Substitutions in a minibinder designed against a PilZ domain-containing protein

The target is a PilZ domain-containing protein, modelled with this sequence: MMAKSGVIQISIPDRKTLQACYMPAISGGGLFVCTDKKVSLGDEVFVLANLPGQSQKIPLTGKVVWISYKQMGDKPQGFAMQLSGEKGNYYKNEAEKLLAGSMSLDCLSFTM

The starting design is a 63-residue minibinder: QNFSSKEEGYKILDELQKIAQEYLDEKEIREFIRIGTQSKNLKENIRKLRRFLIRVLIRKLSQ

The two are predicted to dock like this:
Amino acid sequence: MMAKSGVIQISIPDRKTLQACYMPAISGGGLFVCTDKKVSLGDEVFVLANLPGQSQKIPLTGKVVWISYKQMGDKPQGFAMQLSGEKGNYYKNEAEKLLAGSMSLDCLSFTM
Amino acid sequence: QNFSSKEEGYKILDELQKIAQEYLDEKEIREFIRIGTQSKNLKENIRKLRRFLIRVLIRKLSQ
């Protein structure tokens, strides 16, 4: 059991959880990782995360771009990572497919 | 002690984030995060974040 030792794993069991954790406003796509592990802004992190409907964990790398130091309102303790690389792009594309209709027009039509 | 300007930049971002987390609502924090990740130029992002924070905080004080 190595949940605390350096490899962060998160489970995203359903579309509602994905919608809460996936952050489209972050360039390249972002993922909020609920954890009590301490990080600093700019750290490069490695996280294993599944997509809803899949049990296989996807190895994601990225940079820490936001830290929630304690639970505040509806946001748990953790950090947001800016996804990168091929696996990050894959995760972004699949997450946006799963969330289609809930965020695409509102987010894109007003960023210009 | 002191190292590259990149590490100093992340310390500045951490200070700005603490201000944002204390004073901004959820919509404003979402915009803060968007601005902070918009480009690869850390100094440019920090400059924009300072302007954003100043503008929002002044607006809140004038309510």

All structures and binding outcomes described here are computed predictions, not measurements.

The first design carries Y10S and K18E in helix 1. Binder Tyr10 rests against target Leu41 and Gly42 and hydrogen-bonds to target Lys63, while binder Lys18 grazes target Tyr69. In predicted binding, the advantage lies heavily with the starting design, which remains the lead. The variant cannot be placed reliably on the target. Loss of the aromatic ring is a plausible cause, although the charge reversal may contribute.

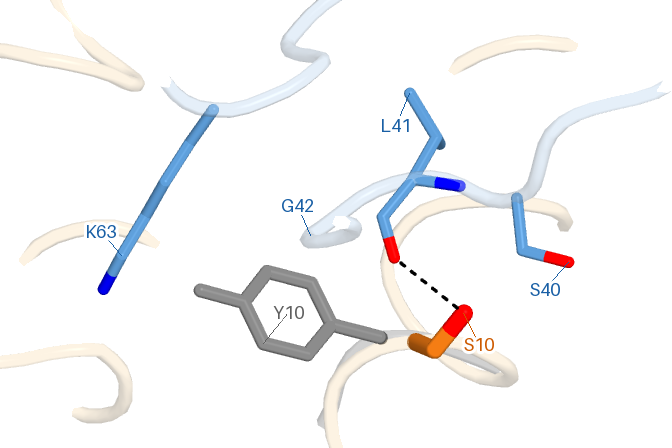
Y10S beside target Leu41, Gly42 and Lys63, with the old side chain in gray, the new one in orange and target residues in blue. Dashes in these pictures mark polar contacts in a single prediction; the discussion ignores those that don't recur across predictions.

The next design combines Y10I, at the same tyrosine, with R34M in helix 2, where binder Arg34 touches target Ala25. This variant is predicted to bind worse than the current lead and is set aside. Binder Met34 still meets target Ala25, and binder Ala20 gains contact with target Trp66, but the new isoleucine retains only target Leu41. Its shorter reach and missing hydroxyl probably explain the decline.

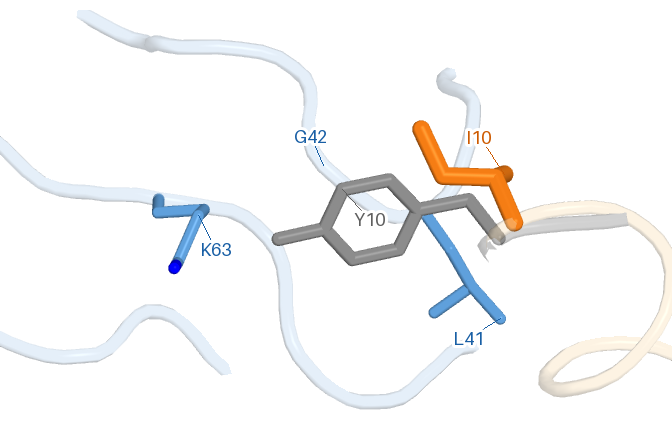
Y10I with target Leu41, Gly42 and Lys63.

D14Q and I33M alter binder Asp14, which hydrogen-bonds to target Tyr69, and binder Ile33, which lies against target Met23, Ile26 and Trp66. In a word, the prediction is better, and both substitutions enter the lead. Each new residue keeps the same partners, and binder Ala20 now touches target Trp66. The contacts do not clearly explain the gain, though flexible methionine may fit the hydrophobic patch more comfortably than branched isoleucine.

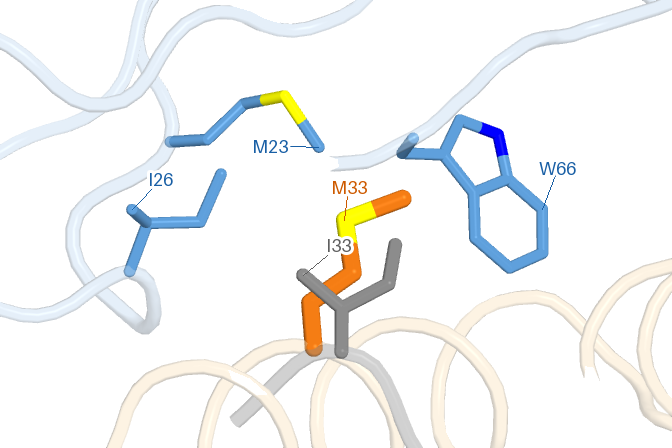
I33M with target Met23, Ile26 and Trp66.

Y10I is then paired with M33Y, changing the binder's contacts with target Leu41 and Gly42 and with target Met23, Ile26 and Trp66, respectively. The computed effect on binding, judged against the current lead, is a large reduction, and neither is kept. No dependable binding mode emerges. Because the earlier Y10I design still had one, suspicion falls on binder Tyr33, whose rigid ring may crowd the patch.

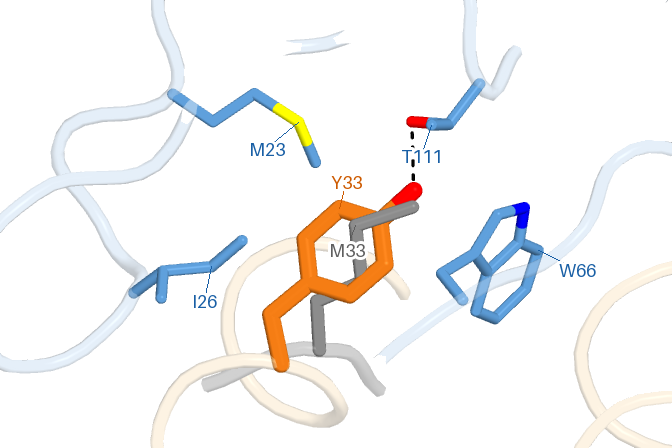
M33Y among target Met23, Ile26, Trp66 and Thr111.

Q17F and T37L replace two polar residues. Binder Gln17 touches target Leu41 and Trp66 and hydrogen-bonds to the target backbone at Val65 and Ile67. Binder Thr37 sits against target Ile26, Val65 and Gln82 and hydrogen-bonds to the backbone of target Ser27. The prediction places this design far below the current lead, which stands. Its position on the target is uncertain, plausibly because both new side chains are bulkier and neither can form hydrogen bonds.

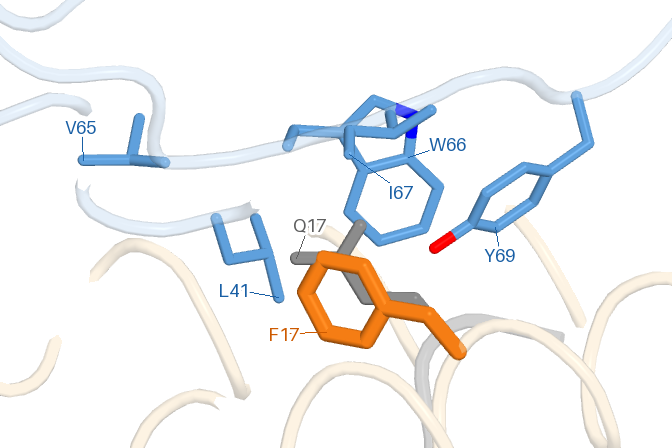
Q17F with target Leu41, Val65, Trp66 and Ile67.

Another design introduces Y10G, E26W and F32I. Binder Tyr10 covers target Leu41 and Gly42, binder Glu26 brushes target Lys75, and binder Phe32 leans on target Trp66. Modelling indicates severely impaired binding, and all three are dropped. The complex is poorly defined. Glycine may loosen helix 1, and the loss of aromatic rings at 10 and 32 may weaken packing, but the effects cannot be separated.

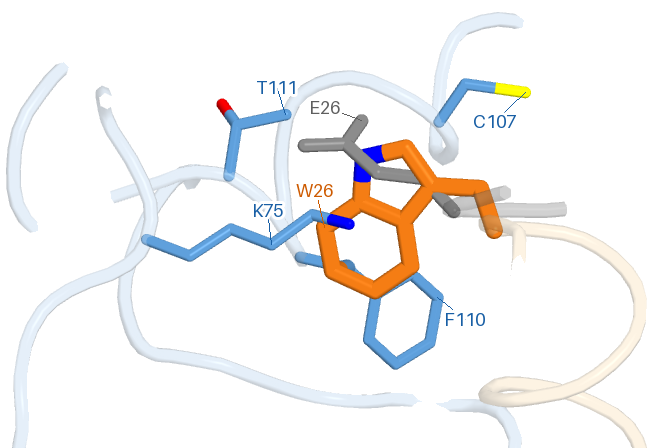
E26W near target Lys75, Cys107, Phe110 and Thr111.

Q14D and T37E put acidic residues at binder Gln14, which hydrogen-bonds to target Tyr69, and binder Thr37, beside target Ile26 and Ser27. Against the current lead, the variant is at a large predicted disadvantage and is discarded. It has no well-supported orientation. Aspartate at 14 is tolerated in the starting design, so the likelier cause is the long, charged glutamate in a partly hydrophobic site.

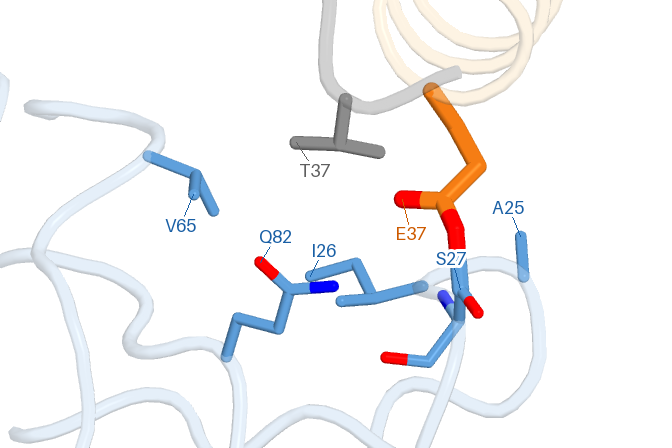
T37E with target Ile26, Ser27, Val65 and Gln82.

A20Q, E22F and R34Q come together. Binder Ala20 contacts target Trp66, binder Glu22 has no consistent partner, and binder Arg34 contacts target Ala25. The variant is expected to bind far worse, leaving the lead unchanged. Its contacts cannot be assigned with confidence. One reading is that glutamine needs more room than alanine has beside the target's tryptophan.

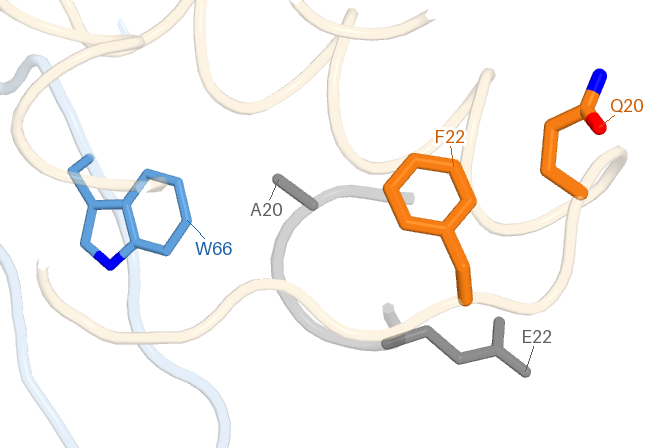
E22F and A20Q with target Trp66, the variant superimposed on the earlier design's pose.

E26K reverses the charge of binder Glu26 near target Lys75, and T37S removes a methyl group from binder Thr37, which adjoins target Ile26, Val65 and Gln82. Summed up briefly, predicted binding is worse, and the pair is not retained. Binder Lys26 finds no stable partner. Binder Ser37 keeps target Ile26 and the hydrogen bond to target Ser27, and its backbone bonds to target Gln82, but packing against target Val65 and Gln82 disappears. The methyl group therefore seems to fill useful space.

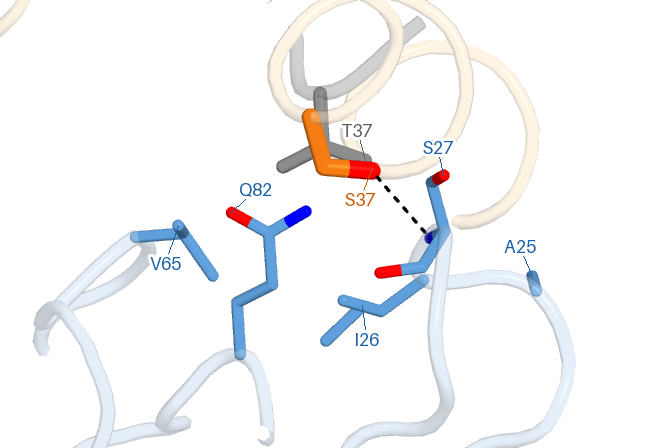
T37S with target Ile26, Ser27, Val65 and Gln82.

A20Y and T37L enlarge binder Ala20, next to target Trp66, and binder Thr37, next to target Ile26 and Val65. Relative to the current lead, the modelled effect is a steep reduction in binding, so neither is adopted. No credible arrangement of the chains is found. Both sites may be too tight for these side chains, and leucine also lacks the hydroxyl that can bond to target Ser27.

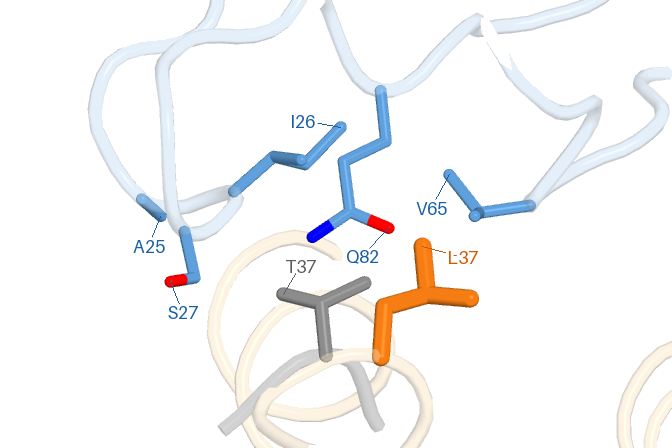
T37L superimposed on the earlier design's pose, with target Ile26, Ser27, Val65 and Gln82.

I29W and M33V change successive turns of helix 2. Binder Ile29 touches target Trp66, and binder Met33 touches target Met23, Ile26 and Trp66. The calculation ranks this design far beneath the current lead, which is retained. The binding geometry is unresolved. Tryptophan may be too large at 29, or valine too short to span the patch at 33.

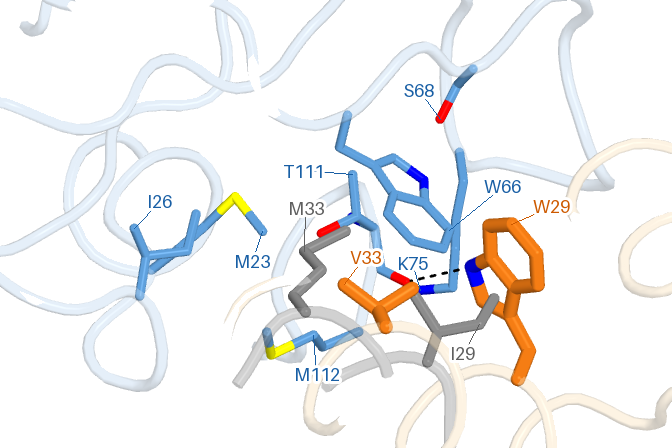
M33V and I29W with target Met23, Ile26, Trp66, Ser68 and Lys75.

Q17N shortens binder Gln17, which hydrogen-bonds to the target backbone at Val65 and Ile67, and K18R replaces binder Lys18, which has no persistent contact in the current lead. The model predicts improved binding, and both are carried forward. Binder Asn17 keeps target Leu41, Trp66 and the bond to Ile67, losing that to Val65, while binder Arg18 lies against target Tyr69. Binder Gln21 gains target Ser68 and shifts its hydrogen bond from the backbone of target Ile67 to that of Tyr69, and binder Leu13 leaves target Leu41. Arginine's flat guanidinium group suits aromatic rings, which may explain part of the gain.

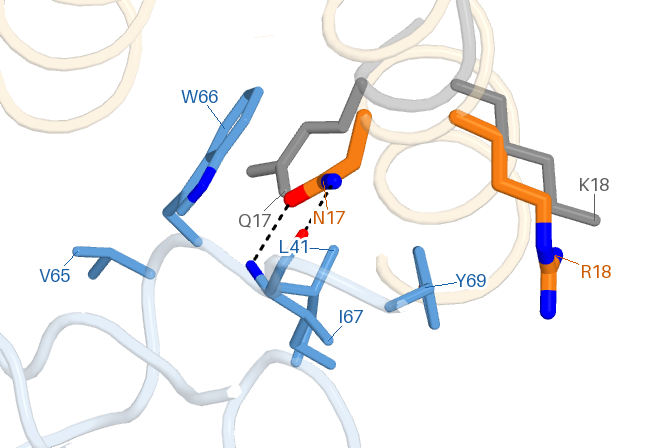
Q17N and K18R with target Leu41, Trp66, Ile67 and Tyr69.

Q14Y, Q21W and E26P follow. Binder Gln14 now only skims target Leu41 and Tyr69. Binder Gln21 contacts target Trp66, Ser68, Met72 and the Tyr69 backbone, and binder Glu26 forms a salt bridge with target Lys75. The predicted advantage goes to the variant, which becomes the current lead.

Binder Tyr14 settles against target Tyr69. Binder Trp21 spreads across target Trp66, Ser68, Tyr69, Lys70 and Met72, hydrogen-bonding to target Ser68 and, through its own backbone, to target Lys75. The salt bridge is gone, but binder Pro26 and Ile29 meet target Phe110, and binder Arg30 hydrogen-bonds to the target backbone at Ser109 and Met112. The broad indole ring and the engagement of the target's C-terminal loop probably both help, although no single substitution can be credited.

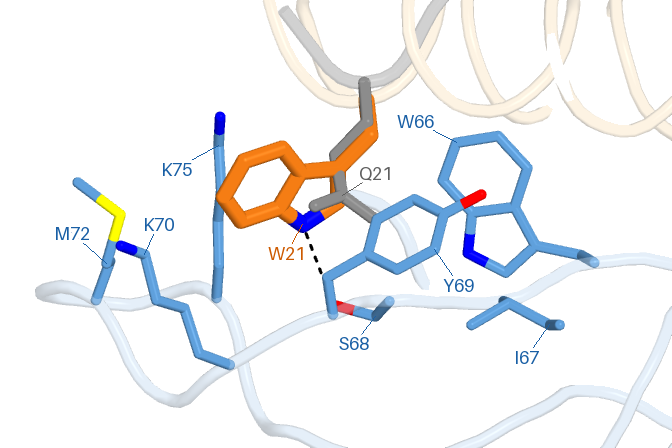
Q21W with target Trp66, Ser68, Tyr69, Lys70, Met72 and Lys75.

R18K, W21Q and P26E restore starting residues where the binder touches target Tyr69, the stretch from target Trp66 to Lys75, and target Phe110, respectively. This variant is predicted to bind much worse, and the lead holds. Binder Lys18 still reaches target Tyr69, but binder Gln21 covers only target Trp66 and Tyr69, with hydrogen bonds to the target backbone at Ile67 and Tyr69. Binder Glu26 has no lasting contact, and binder Ile29 and Arg30 release the C-terminal loop. These losses suggest that positions 21 and 26 matter most here.

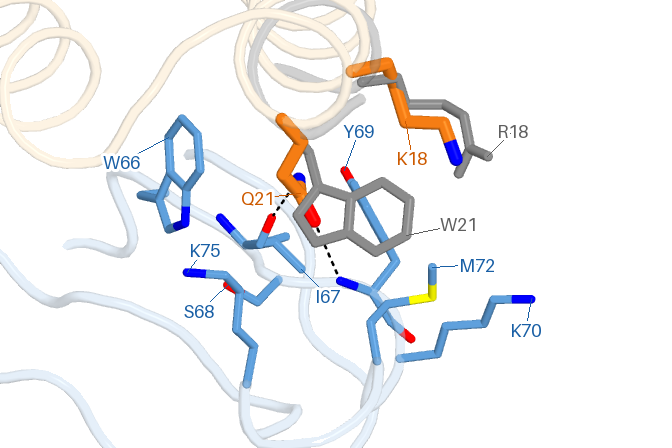
W21Q and R18K with target Trp66, Ile67, Ser68, Tyr69 and Met72.

Y14L and R30M replace binder Tyr14, against target Tyr69, and binder Arg30, bonded to the target backbone at Ser109 and Met112. The prediction puts this design about level with the current lead, which is kept. Binder Leu14 touches target Leu41, and binder Met30 touches target Met112 without hydrogen bonds. Binder Pro26 and Ile29 lose target Phe110, but the proline gains target Met112, binder Met33 gains target Thr111, and binder Tyr10 bonds to target Lys63. The new contacts appear to offset those lost.

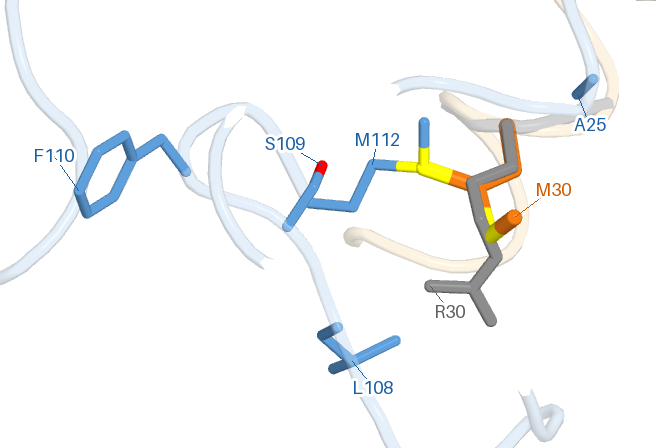
R30M with target Leu108, Ser109, Phe110 and Met112.

G9A alters binder Gly9, which makes no regular contact with the target, and T37F alters binder Thr37, beside target Ile26, Ser27, Val65 and Gln82. The computed result is greatly impaired binding, and the design is set aside. The binder has no trustworthy placement. A phenyl ring probably overfills the threonine site, though an effect of G9A is not excluded.

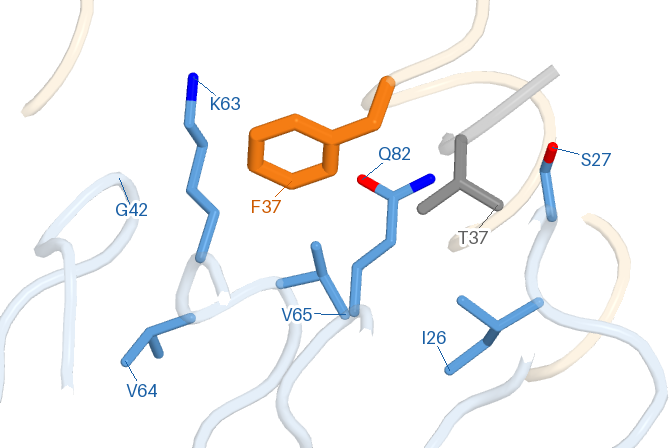
T37F with target Ile26, Ser27, Val65 and Gln82.

P26I and T37Y change binder Pro26, on target Phe110, and the same threonine beside target Ile26 and Ser27. The modelled comparison strongly favors the current lead, and neither is kept. Binder Tyr37 touches target Ile26 and Val65 and hydrogen-bonds to the latter's backbone, but it loses target Gln82 and bonds to target Ser27 only backbone to backbone. Binder Ile26 and Ile29 move to target Asp74 and Lys75, respectively, and the contacts with target Phe110 and the hydrogen bonds of binder Arg30 vanish. Either substitution may have displaced helix 2.

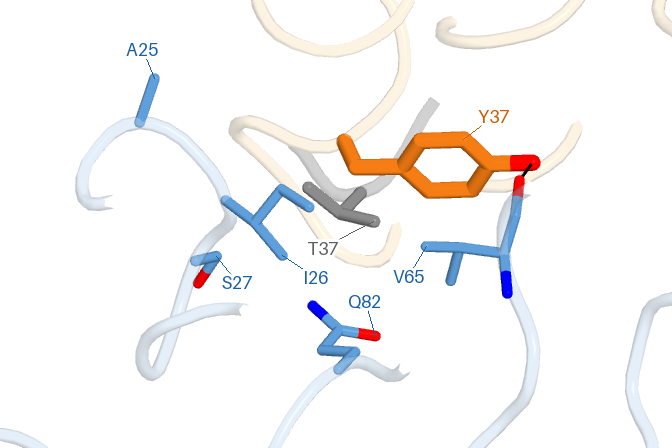
T37Y with target Ile26, Ser27, Val65 and Gln82.

A20L and R30K replace binder Ala20, against target Trp66, and binder Arg30, which engages target Ser109 and Met112. The variant is expected to bind far worse than the current lead and is not adopted. No reliable complex is obtained. Since a design with methionine at 30 is tolerated, crowding by binder Leu20 is the more likely explanation.

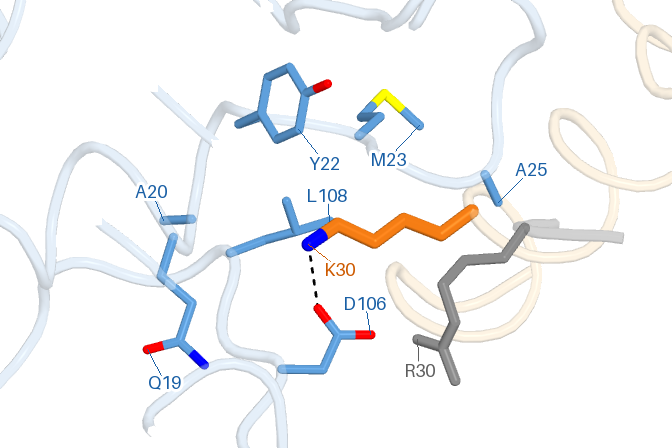
R30K with target Tyr22, Met23, Ala25, Asp106 and Leu108.

The best design overall carries D14Y, Q17N, K18R, Q21W, E26P and I33M. It is predicted to bind far better than the starting design, and its interface is modelled with confidence.

Its sequence is: QNFSSKEEGYKILYELNRIAWEYLDPKEIREFMRIGTQSKNLKENIRKLRRFLIRVLIRKLSQ

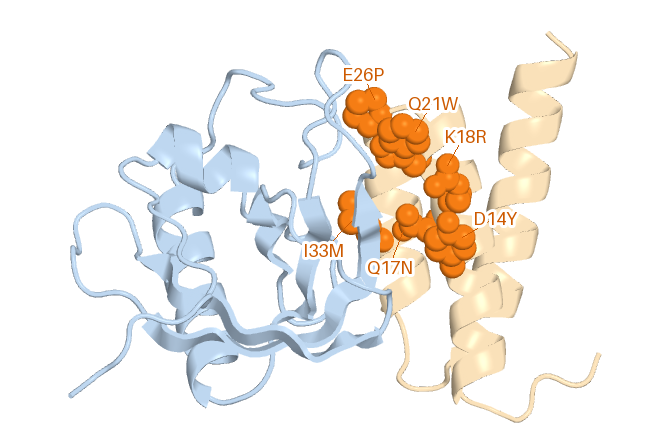
The whole final complex, with the target in pale blue, the binder in pale orange and side chains that differ from the start as orange spheres.

The predictions favor a binder whose helices surround target Trp66, using binder Asn17, Ala20, Trp21, Ile29, Phe32 and Met33. Within this group they favor an amide at 17 to bond with the target backbone, a small residue at 20, a broad aromatic at 21, hydrophobic residues at 29 and 32, and a flexible hydrophobic chain at 33. Around it, the preferred pairings are binder Tyr10 with target Leu41 and Gly42, binder Arg18 with target Tyr69, and binder Pro26 with target Phe110. At binder position 37 they favor threonine, which offers both compact packing and a hydroxyl for the backbone of target Ser27. Binder positions 14 and 30 appear more permissive, accepting leucine and methionine together.

The predictions disfavor removing the ring at binder position 10, enlarging 20 or 29, placing phenylalanine at 17 or tyrosine or valine at 33, and returning 18, 21 and 26 to their starting residues. Every tested replacement of binder Thr37 accompanies a predicted loss, smallest with serine. Because substitutions are always tested in combination, these preferences for individual positions remain inferences.